The site on this Rieske domain-containing protein from Cytophagales posed a mixed chemical problem. Hydrophobic side chains lay among acidic and basic ones, across strands, a helix and nearby loops, so a nanobody had to cover greasy surface without burying charges that lacked partners.

Target sequence: MKSFKLFDSKNELLERMGVNERSIVRIGDHRICLVLNAGEFHAFDHLCPHNQHSLFEGTINYKNEVVCPLHSYRFSLKDGSECEQRTKPLRIHALKIENDGVFLQVND

Starting nanobody sequence: QLQLVESGGGLVQAGGSLRLSCTASGSTYRMGWFRQGPGKEREFVAYISVPGGTTYYADSVKGRFTISRDNAKNTLYLQMNSLKSEDTAVYYCAAATPYEIGYEVWGKGTRVTVSS

Predicted complex (target, then binder):
Amino acid sequence: MKSFKLFDSKNELLERMGVNERSIVRIGDHRICLVLNAGEFHAFDHLCPHNQHSLFEGTINYKNEVVCPLHSYRFSLKDGSECEQRTKPLRIHALKIENDGVFLQVND
Amino acid sequence: QLQLVESGGGLVQAGGSLRLSCTASGSTYRMGWFRQGPGKEREFVAYISVPGGTTYYADSVKGRFTISRDNAKNTLYLQMNSLKSEDTAVYYCAAATPYEIGYEVWGKGTRVTVSS
């Protein structure tokens, strides 16, 4: 798992996410959705494994799954598995907030 | 379009030193150094912010490497001391623009070879 320092503090992170509580993190050409939902941060690959539709505007349901807006495929934010195992899993990453910064742990 | 060009790589004996430079063609925000060793994945080396110059280092280089920047020259530096064979890699400069999170712009890299 690769670690990338994104910010110097949690306050800086919150300022950059703004009122929408969603952002895209870019590592070169790799795009990762960063979402604050119900007090928890979630990080996952930008593109749906089914049809490469953007998950940026996908909803997060009560089961902690991101729902692709195109065909409503659901992916667990815990392990990335699609609910019926019809596609390869969505890659899930972690955000770590520490005294010396905010770090994205990329599961690659 | 922002461009980053690294220089200063070369062959050096273990225990030696090198200084890498990265010149940016425009304004940058957060910057960092990354490296990719033979048969390995690209890994983080060092980070520097624009305001105040806050720095952060990977554990494997802490105490040996120093990141710095000259904002007037749009240039990032990496001073590498006490080099080890495991430091052999292509070193990449990377930057964020003011409106992006992460490291969207990357240089093509400069090769560092540390011989025993």
């Amino acid at each position: 798992m690769k670690s990338f320092k994104l910010f110097d503090s949690k306050n800086e992170l919150l300022e950059r996410m703004g009122v929408n509580e969603r952002s895209i993190v870019r590592i070169g050409d790799h795009r990762i959705c960063l979402v604050l939902n119900a007090g928890e941060f979630h990080a996952f690959d930008h593109l749906c494994p089914h049809n490469q539709h953007s998950l940026f505007e996908g909803t997060i349901n009560y089961k902690n799954e991101v729902v692709c807006p195109l065909h409503s495929y659901r992916f667990s934010l815990k392990d990335g598995s699609e609910c019926e195992q019809r596609t390869k899993p969505l890659r899930i990453h972690a955000l770590k907030i520490e005294n010396d910064g905010v770090f994205l742990q990329v599961n690659d | 379009q922002l461009q980053l060009v690294e220089s200063g790589g070369g062959l050096v004996q273990a225990g030696g030193s090198l200084r890498l430079s990265c010149t940016a063609s425009g304004s940058t925000y957060r910057m960092g150094w990354f490296r990719q060793g033979p048969g390995k994945e690209r890994e983080f080396v060092a980070y520097i912010s624009v305001p105040g110059g806050t720095t952060y280092y990977a554990d494997s280089v802490k105490g040996r490497f120093t990141i710095s920047r000259d904002n007037a020259k749009n240039t990032l530096y990496l001073q590498m001391n006490s080099l080890k064979s495991e430091d052999t890699a292509v070193y990449y400069c990377a930057a964020a623009t003011p409106y992006e999170i992460g490291y969207e712009v990357w240089g093509k890299g400069t090769r560092v070879t540390v011989s025993s």

All structures and outcomes here reflect a prediction model's view of the interface, not laboratory measurements. Numbering is sequential along each chain and follows no antibody scheme. Every swap was in the binder, and the starting design was the first running best.

## Design 1: Y29→F, I101→Q

Binder Y29 only grazed target E12 and R16, whereas I101 rested against target L6, F7, R16 and V25 and paired backbones with R26. With Y29→F and I101→Q, the binder was predicted to hold the target less firmly. No reliable pose emerged, though a polar amide may have suited that largely hydrophobic patch poorly.

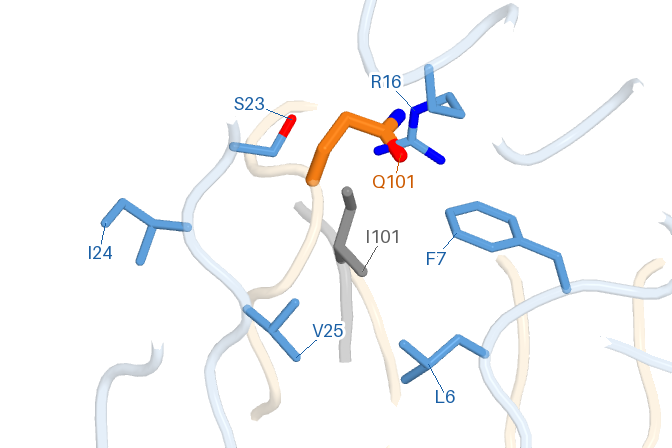
I101→Q overlaid on the earlier pose, with the old side chain gray, the new one orange and target residues, including F7, R16 and V25, blue. Throughout, dashed lines are the polar contacts of just the one model drawn; a bond that most other predictions lack is treated as absent in the text.

## Design 2: Y56→V, Y103→M

Binder Y56 lay against target K5, D100 and F103. Binder Y103 contacted target F4 and hydrogen-bonded to the backbones of K5, R26 and G28. Y56→V with Y103→M seemed to hurt predicted binding. The pose was uncertain, and losing either aromatic ring could have been responsible.

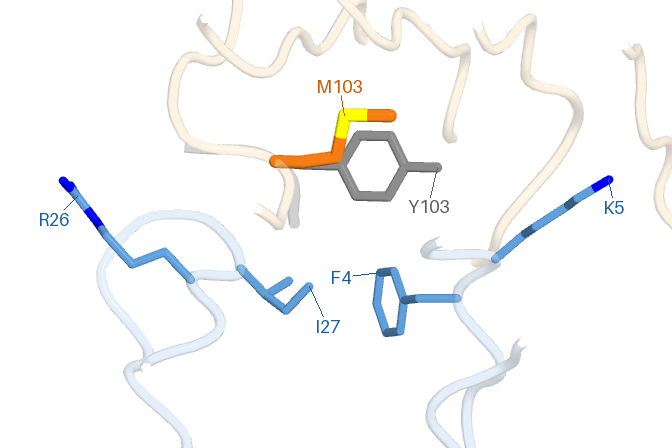
Y103→M overlaid on the earlier pose, near target F4, K5 and R26.

## Design 3: G102→R, E104→D

Binder G102 skimmed target L6, V25, R26 and I27, and E104 leaned on target R26. The G102→R, E104→D variant was predicted to bind less strongly than the running best. It could not be placed with confidence; arginine may have needed more room than glycine's position offered.

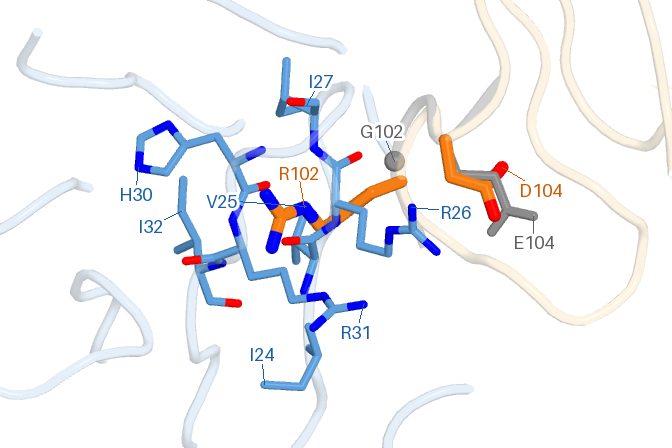
G102→R and E104→D overlaid on the earlier pose, near target V25, R26 and I27.

## Design 4: R30→Q, Y103→N

Binder R30 touched target F7, bonded to the L6 backbone and formed a salt bridge with E12, close to the positive R16. Binder Y103 covered target F4. R30→Q with Y103→N was expected to leave the binder less able to bind. Without a dependable pose, contacts could not show which swap mattered.

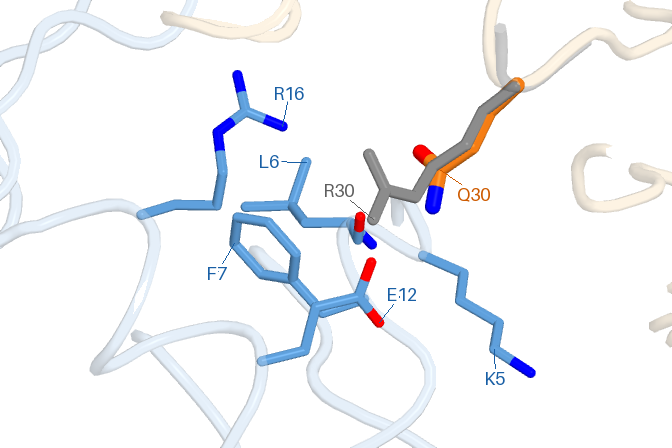
R30→Q overlaid on the earlier pose, near target F7, E12 and R16.

## Design 5: I101→E, G102→D

Binder I101 occupied the patch around target F7 and V25, with G102 lightly touching the adjoining strand. With I101→E and G102→D, the modelled binder held the target less firmly. Its placement was unresolved, but burying carboxylates against hydrophobic surface was a plausible cost.

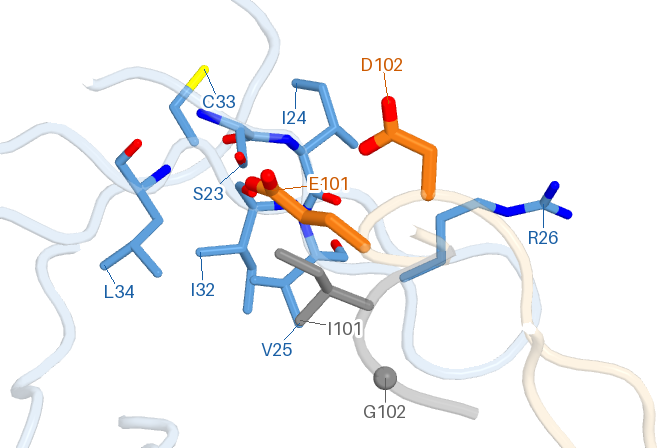
I101→E and G102→D overlaid on the earlier pose, near target I24, V25 and R26.

## Design 6: Y47→F, T54→L

Binder Y47 lay on target K5 and hydrogen-bonded to target D8, which binder T54 also touched. Y47→F with T54→L appeared to weaken computed binding. No trustworthy pose resulted. Both swaps removed hydroxyls, perhaps leaving the aspartate short of polar partners.

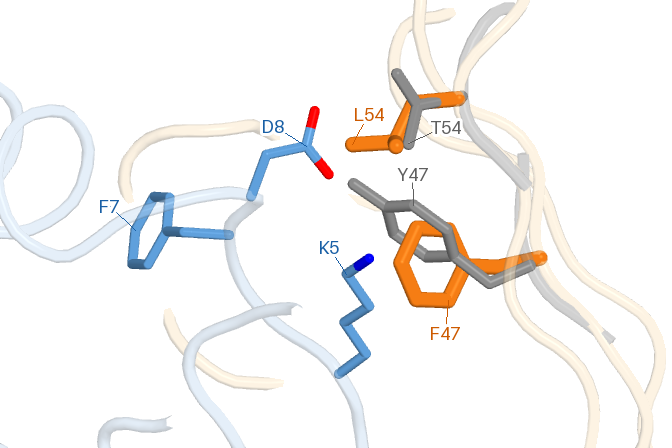
Y47→F and T54→L overlaid on the earlier pose, near target K5, F7 and D8.

## Design 7: T54→S, E104→A

Binder T54 rested against target D8, and E104 against target R26. The T54→S, E104→A variant was predicted to bind far more strongly and became the running best, carrying both swaps forward.

S54 now hydrogen-bonded to target D8, while A104 kept the R26 contact. Binder E100 also reached target R26, and the backbone of binder Y99 bonded to target R16. The smaller serine may have aimed its hydroxyl better, although neither swap was tested alone.

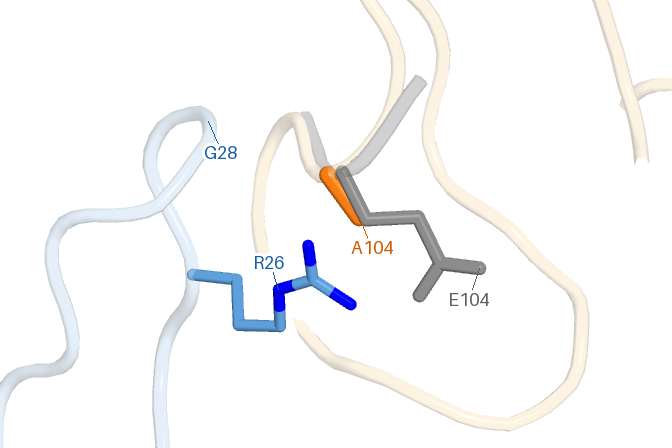
E104→A beside target R26 and G28.

## Design 8: I101→L, Y103→F

Binder I101 still sat on target L6, F7, R16 and V25, while Y103 touched target F4 and K5 and bonded to the K5 backbone. I101→L with Y103→F was expected to leave the binder far less able to bind. The pose was unreliable. Loss of the tyrosine hydroxyl was one possible cause.

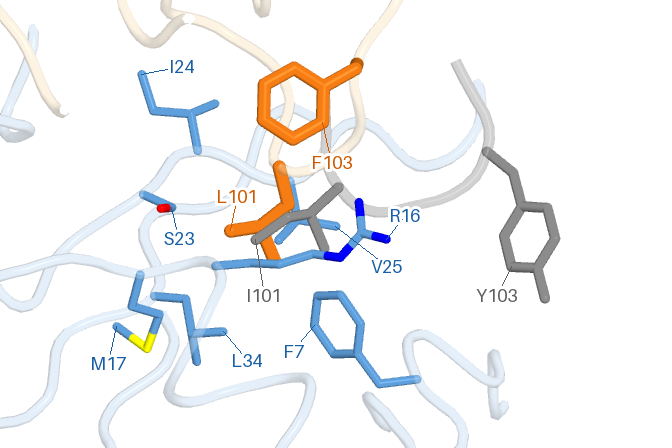
I101→L and Y103→F, with target residues including F7, R16 and V25.

## Design 9: Y56→F, I101→H

Binder Y56 contacted target K5, D100 and F103, and I101 covered the patch around target V25. With Y56→F and I101→H, the predicted hold was much less firm. F56 kept the tyrosine's contacts, but H101 lost target L6, and binder P98 and Y99 lost their backbone bonds to target R16. The polar imidazole seemed the likelier cause.

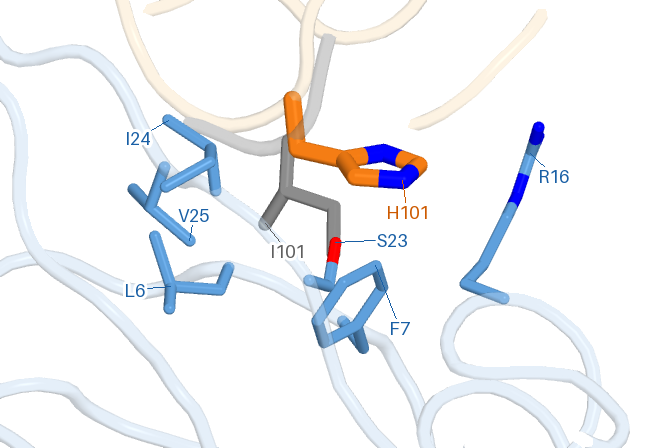
I101→H among target L6, F7, R16 and V25.

## Design 10: R30→Q, G52→S

Binder R30 touched target F7 and formed a salt bridge with E12; G52 had no steady partner. R30→Q with G52→S seemed to help predicted binding greatly, and both were kept in the new running best.

Q30 hydrogen-bonded to the target L6 backbone and S52 to target D8, while binder Y29 settled against target F7 and E12. Another hydroxyl at D8, or less positive charge near target R16, may have outweighed the lost salt bridge.

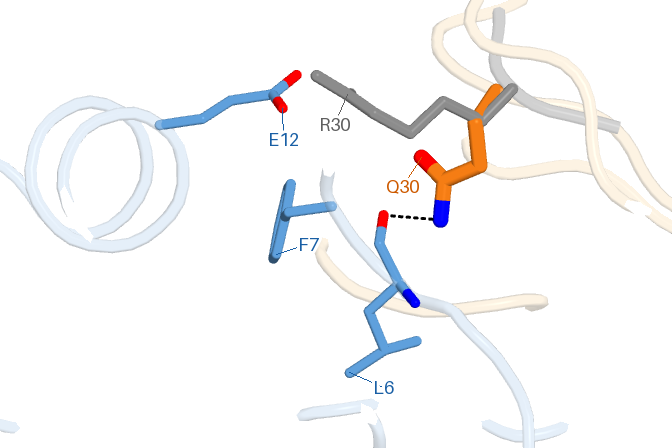
R30→Q beside target L6, F7 and E12.

## Design 11: S49→R, Y99→L

Binder S49 only brushed target D8, as Y99 did target R16. The S49→R, Y99→L variant was computed to bind far less strongly than the running best. L99 stayed peripheral, while R49 met target D8 and formed a salt bridge with E12. Binder Y29 lost packing and Q30 its hydrogen bond, suggesting that arginine crowded this region.

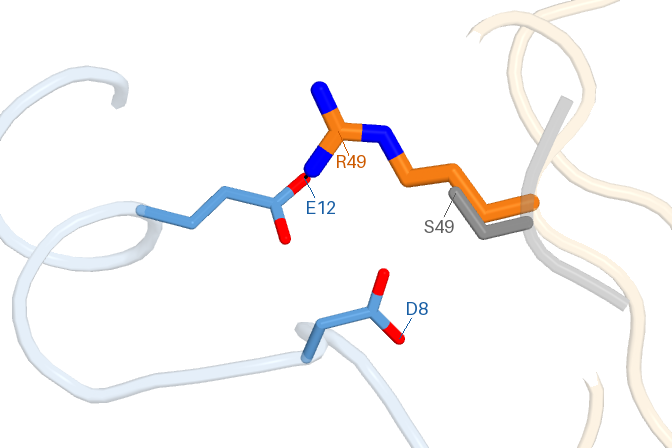
S49→R beside target D8 and E12.

## Design 12: P98→G, I101→F

Binder P98 bonded through its backbone to target R16, and I101 contacted target F7, R16 and V25. P98→G with I101→F was predicted to leave the binder less able to bind. G98 kept the bond, and F101 additionally reached target M17, S23 and L34, but binder Y29 and Q30 lost contacts. The larger ring may have shifted the fit, or glycine loosened the loop.

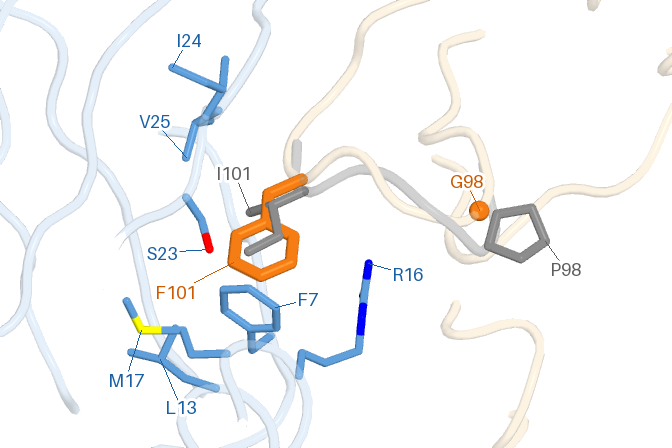
I101→F and P98→G near target F7, R16, M17 and V25.

## Design 13: Y29→Q, Y99→Q

Binder Y29 lay against target F7, E12 and R16 and hydrogen-bonded to E12; Y99 scarcely met target R16. With Y29→Q and Y99→Q, the modelled binder held on about as firmly, and the running best was unchanged. Both glutamines only grazed R16, while binder Y47 gained a bond to the target D8 backbone. Neither replaced ring appeared essential.

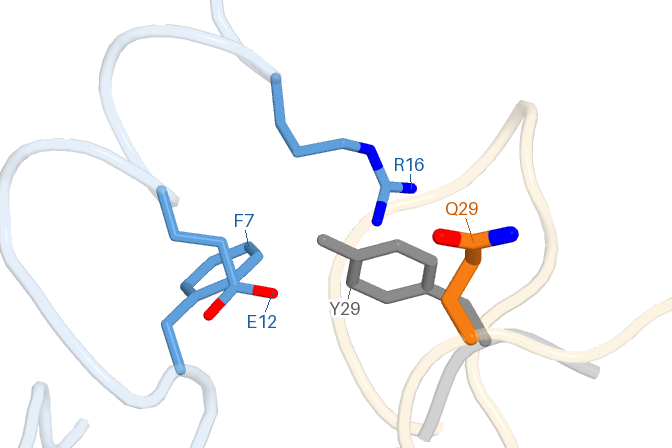
Y29→Q beside target F7, E12 and R16.

## Design 14: P51→R, Y103→F

Binder P51 had no stable contact, whereas Y103 touched target F4 and L6 and bonded to the K5 backbone. P51→R with Y103→F seemed to hurt predicted binding badly. R51 formed a salt bridge with target E15. Binder F103 retained target F4 and its backbone pairing but lost L6 and the K5 bond. This again pointed to the hydroxyl, without isolating it.

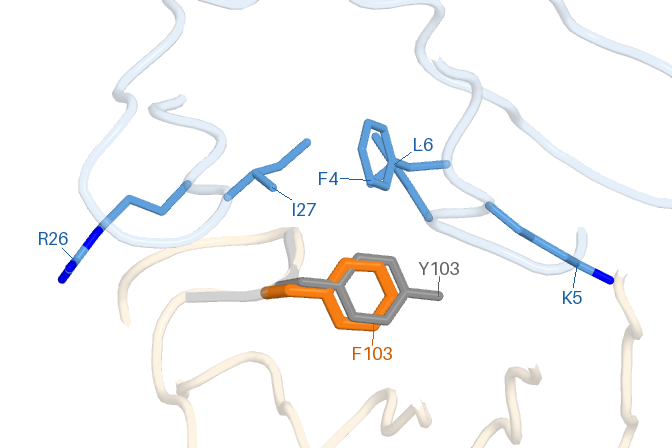
Y103→F near target F4, K5, L6 and R26.

## Design 15: S52→R, I101→L

Binder S52 hydrogen-bonded to target D8, and I101 rested on target F7, R16 and V25. The S52→R, I101→L variant was predicted to bind about as strongly as the running best and was not kept. R52 hardly reached D8, but L101 preserved the isoleucine's contacts and added target S23 and I24. Leucine seemed acceptable, though gains and losses may have cancelled.

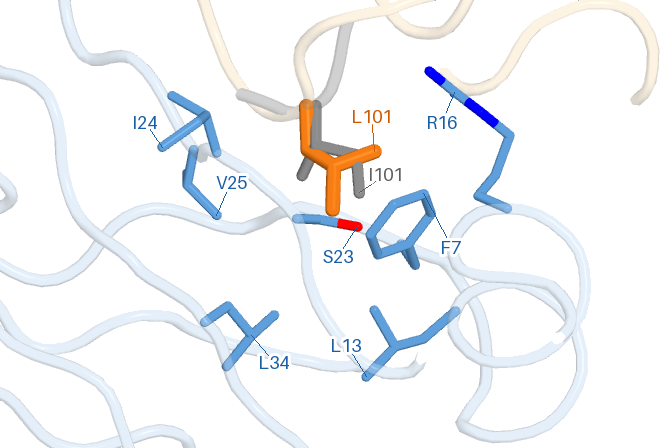
I101→L among target F7, R16, S23, I24 and V25.

## Design 16: Y29→W, G102→S

Binder Y29 covered target F7, E12 and R16, and G102 skimmed target L6, V25 and R26. Y29→W with G102→S was expected to leave the binder much less able to bind. No credible pose was found. Both swaps added bulk, and even serine might have disturbed the loop at 102.

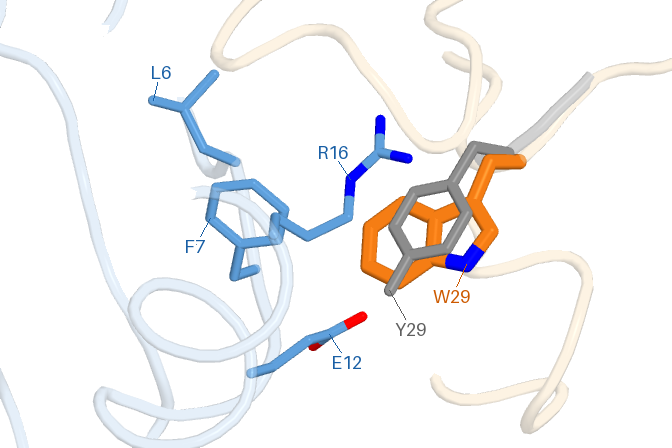
Y29→W overlaid on the earlier pose, near target F7, E12 and R16.

## Design 17: Y56→G, P98→A

Binder Y56 leaned on target K5 and F103, and the P98 backbone bonded to target R16. With Y56→G and P98→A, the computed hold was far less firm. A98 kept its bond, but G56 retained only a faint contact with K5. Losing the ring probably mattered, as might losing proline's rigidity.

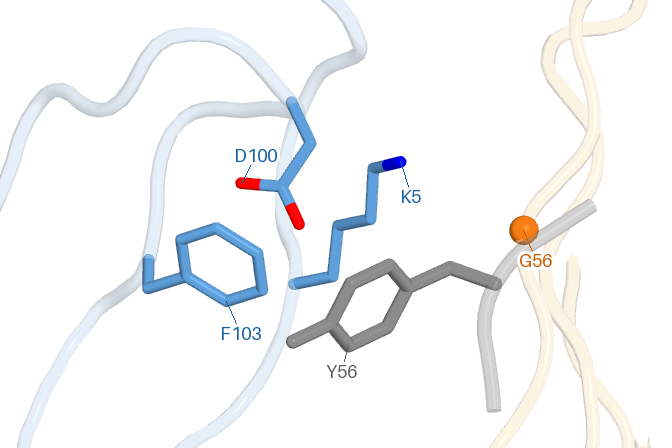
Y56→G beside target K5, D100 and F103.

## Design 18: S49→R, A96→E

Binder S49 lightly touched target D8, and A96 had no regular partner. S49→R with A96→E appeared to weaken predicted binding sharply. R49 formed a salt bridge with target E12, as did E96 with target R16. However, R49 also approached the like-charged R16, and binder Y29 lost contacts. The new ion pairs may not have repaid the crowding and lost hydration.

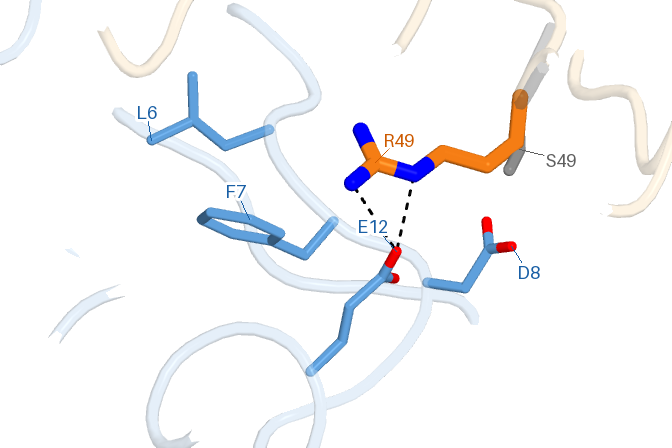
S49→R near target F7, D8 and E12.

## Design 19: Y29→N, G102→Y

Binder Y29 contacted target F7, E12 and R16, while G102 lay just against target L6, V25 and R26. The Y29→N, G102→Y variant was predicted to bind far less strongly than the running best. Its pose was uncertain. Since glutamine had been tolerated at 29, the bulky ring at 102 was the stronger suspect.

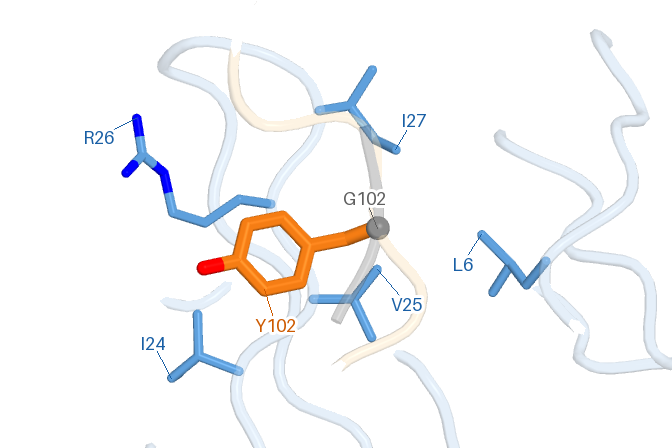
G102→Y overlaid on the earlier pose, near target L6, V25 and R26.

## The overall best design

Design 10 ranked highest, with predicted binding far better than the start's. It carried R30→Q, G52→S, T54→S and E104→A.

Final sequence: QLQLVESGGGLVQAGGSLRLSCTASGSTYQMGWFRQGPGKEREFVAYISVPSGSTYYADSVKGRFTISRDNAKNTLYLQMNSLKSEDTAVYYCAAATPYEIGYAVWGKGTRVTVSS

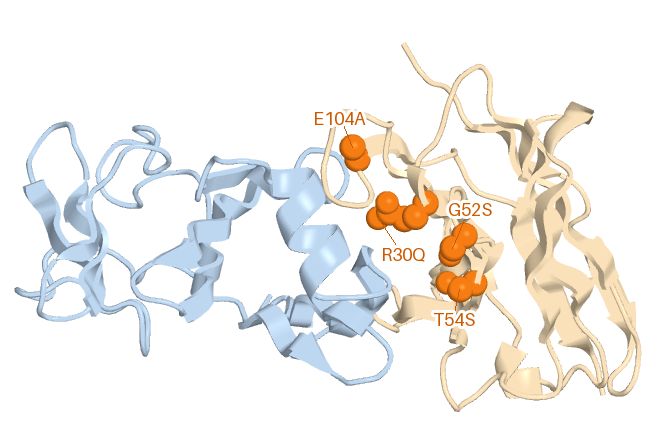
The final complex, with the target pale blue, the binder pale orange and side chains that differ from the start as orange spheres.

## What the target wanted from a binder

The predictions favored a binder loop that paired backbones with target R26 and G28, with isoleucine or perhaps leucine at 101 against target F7 and V25, glycine at 102, and tyrosine at 103 to cover target F4 and bond to the K5 backbone. They also favored an aromatic ring at binder 56 and hydroxyls at 47, 52 and 54 around target D8. Neutral glutamine at binder 30 and alanine at 104 belonged to the best combination, while 29 and 99 tolerated glutamine.

They disfavored designs with polar or charged residues at binder 101, any tested side chain at 102, replacement of binder P98 or Y103, or arginine at 49, even when salt bridges were added. Because swaps always came in pairs, each of these preferences remained an inference.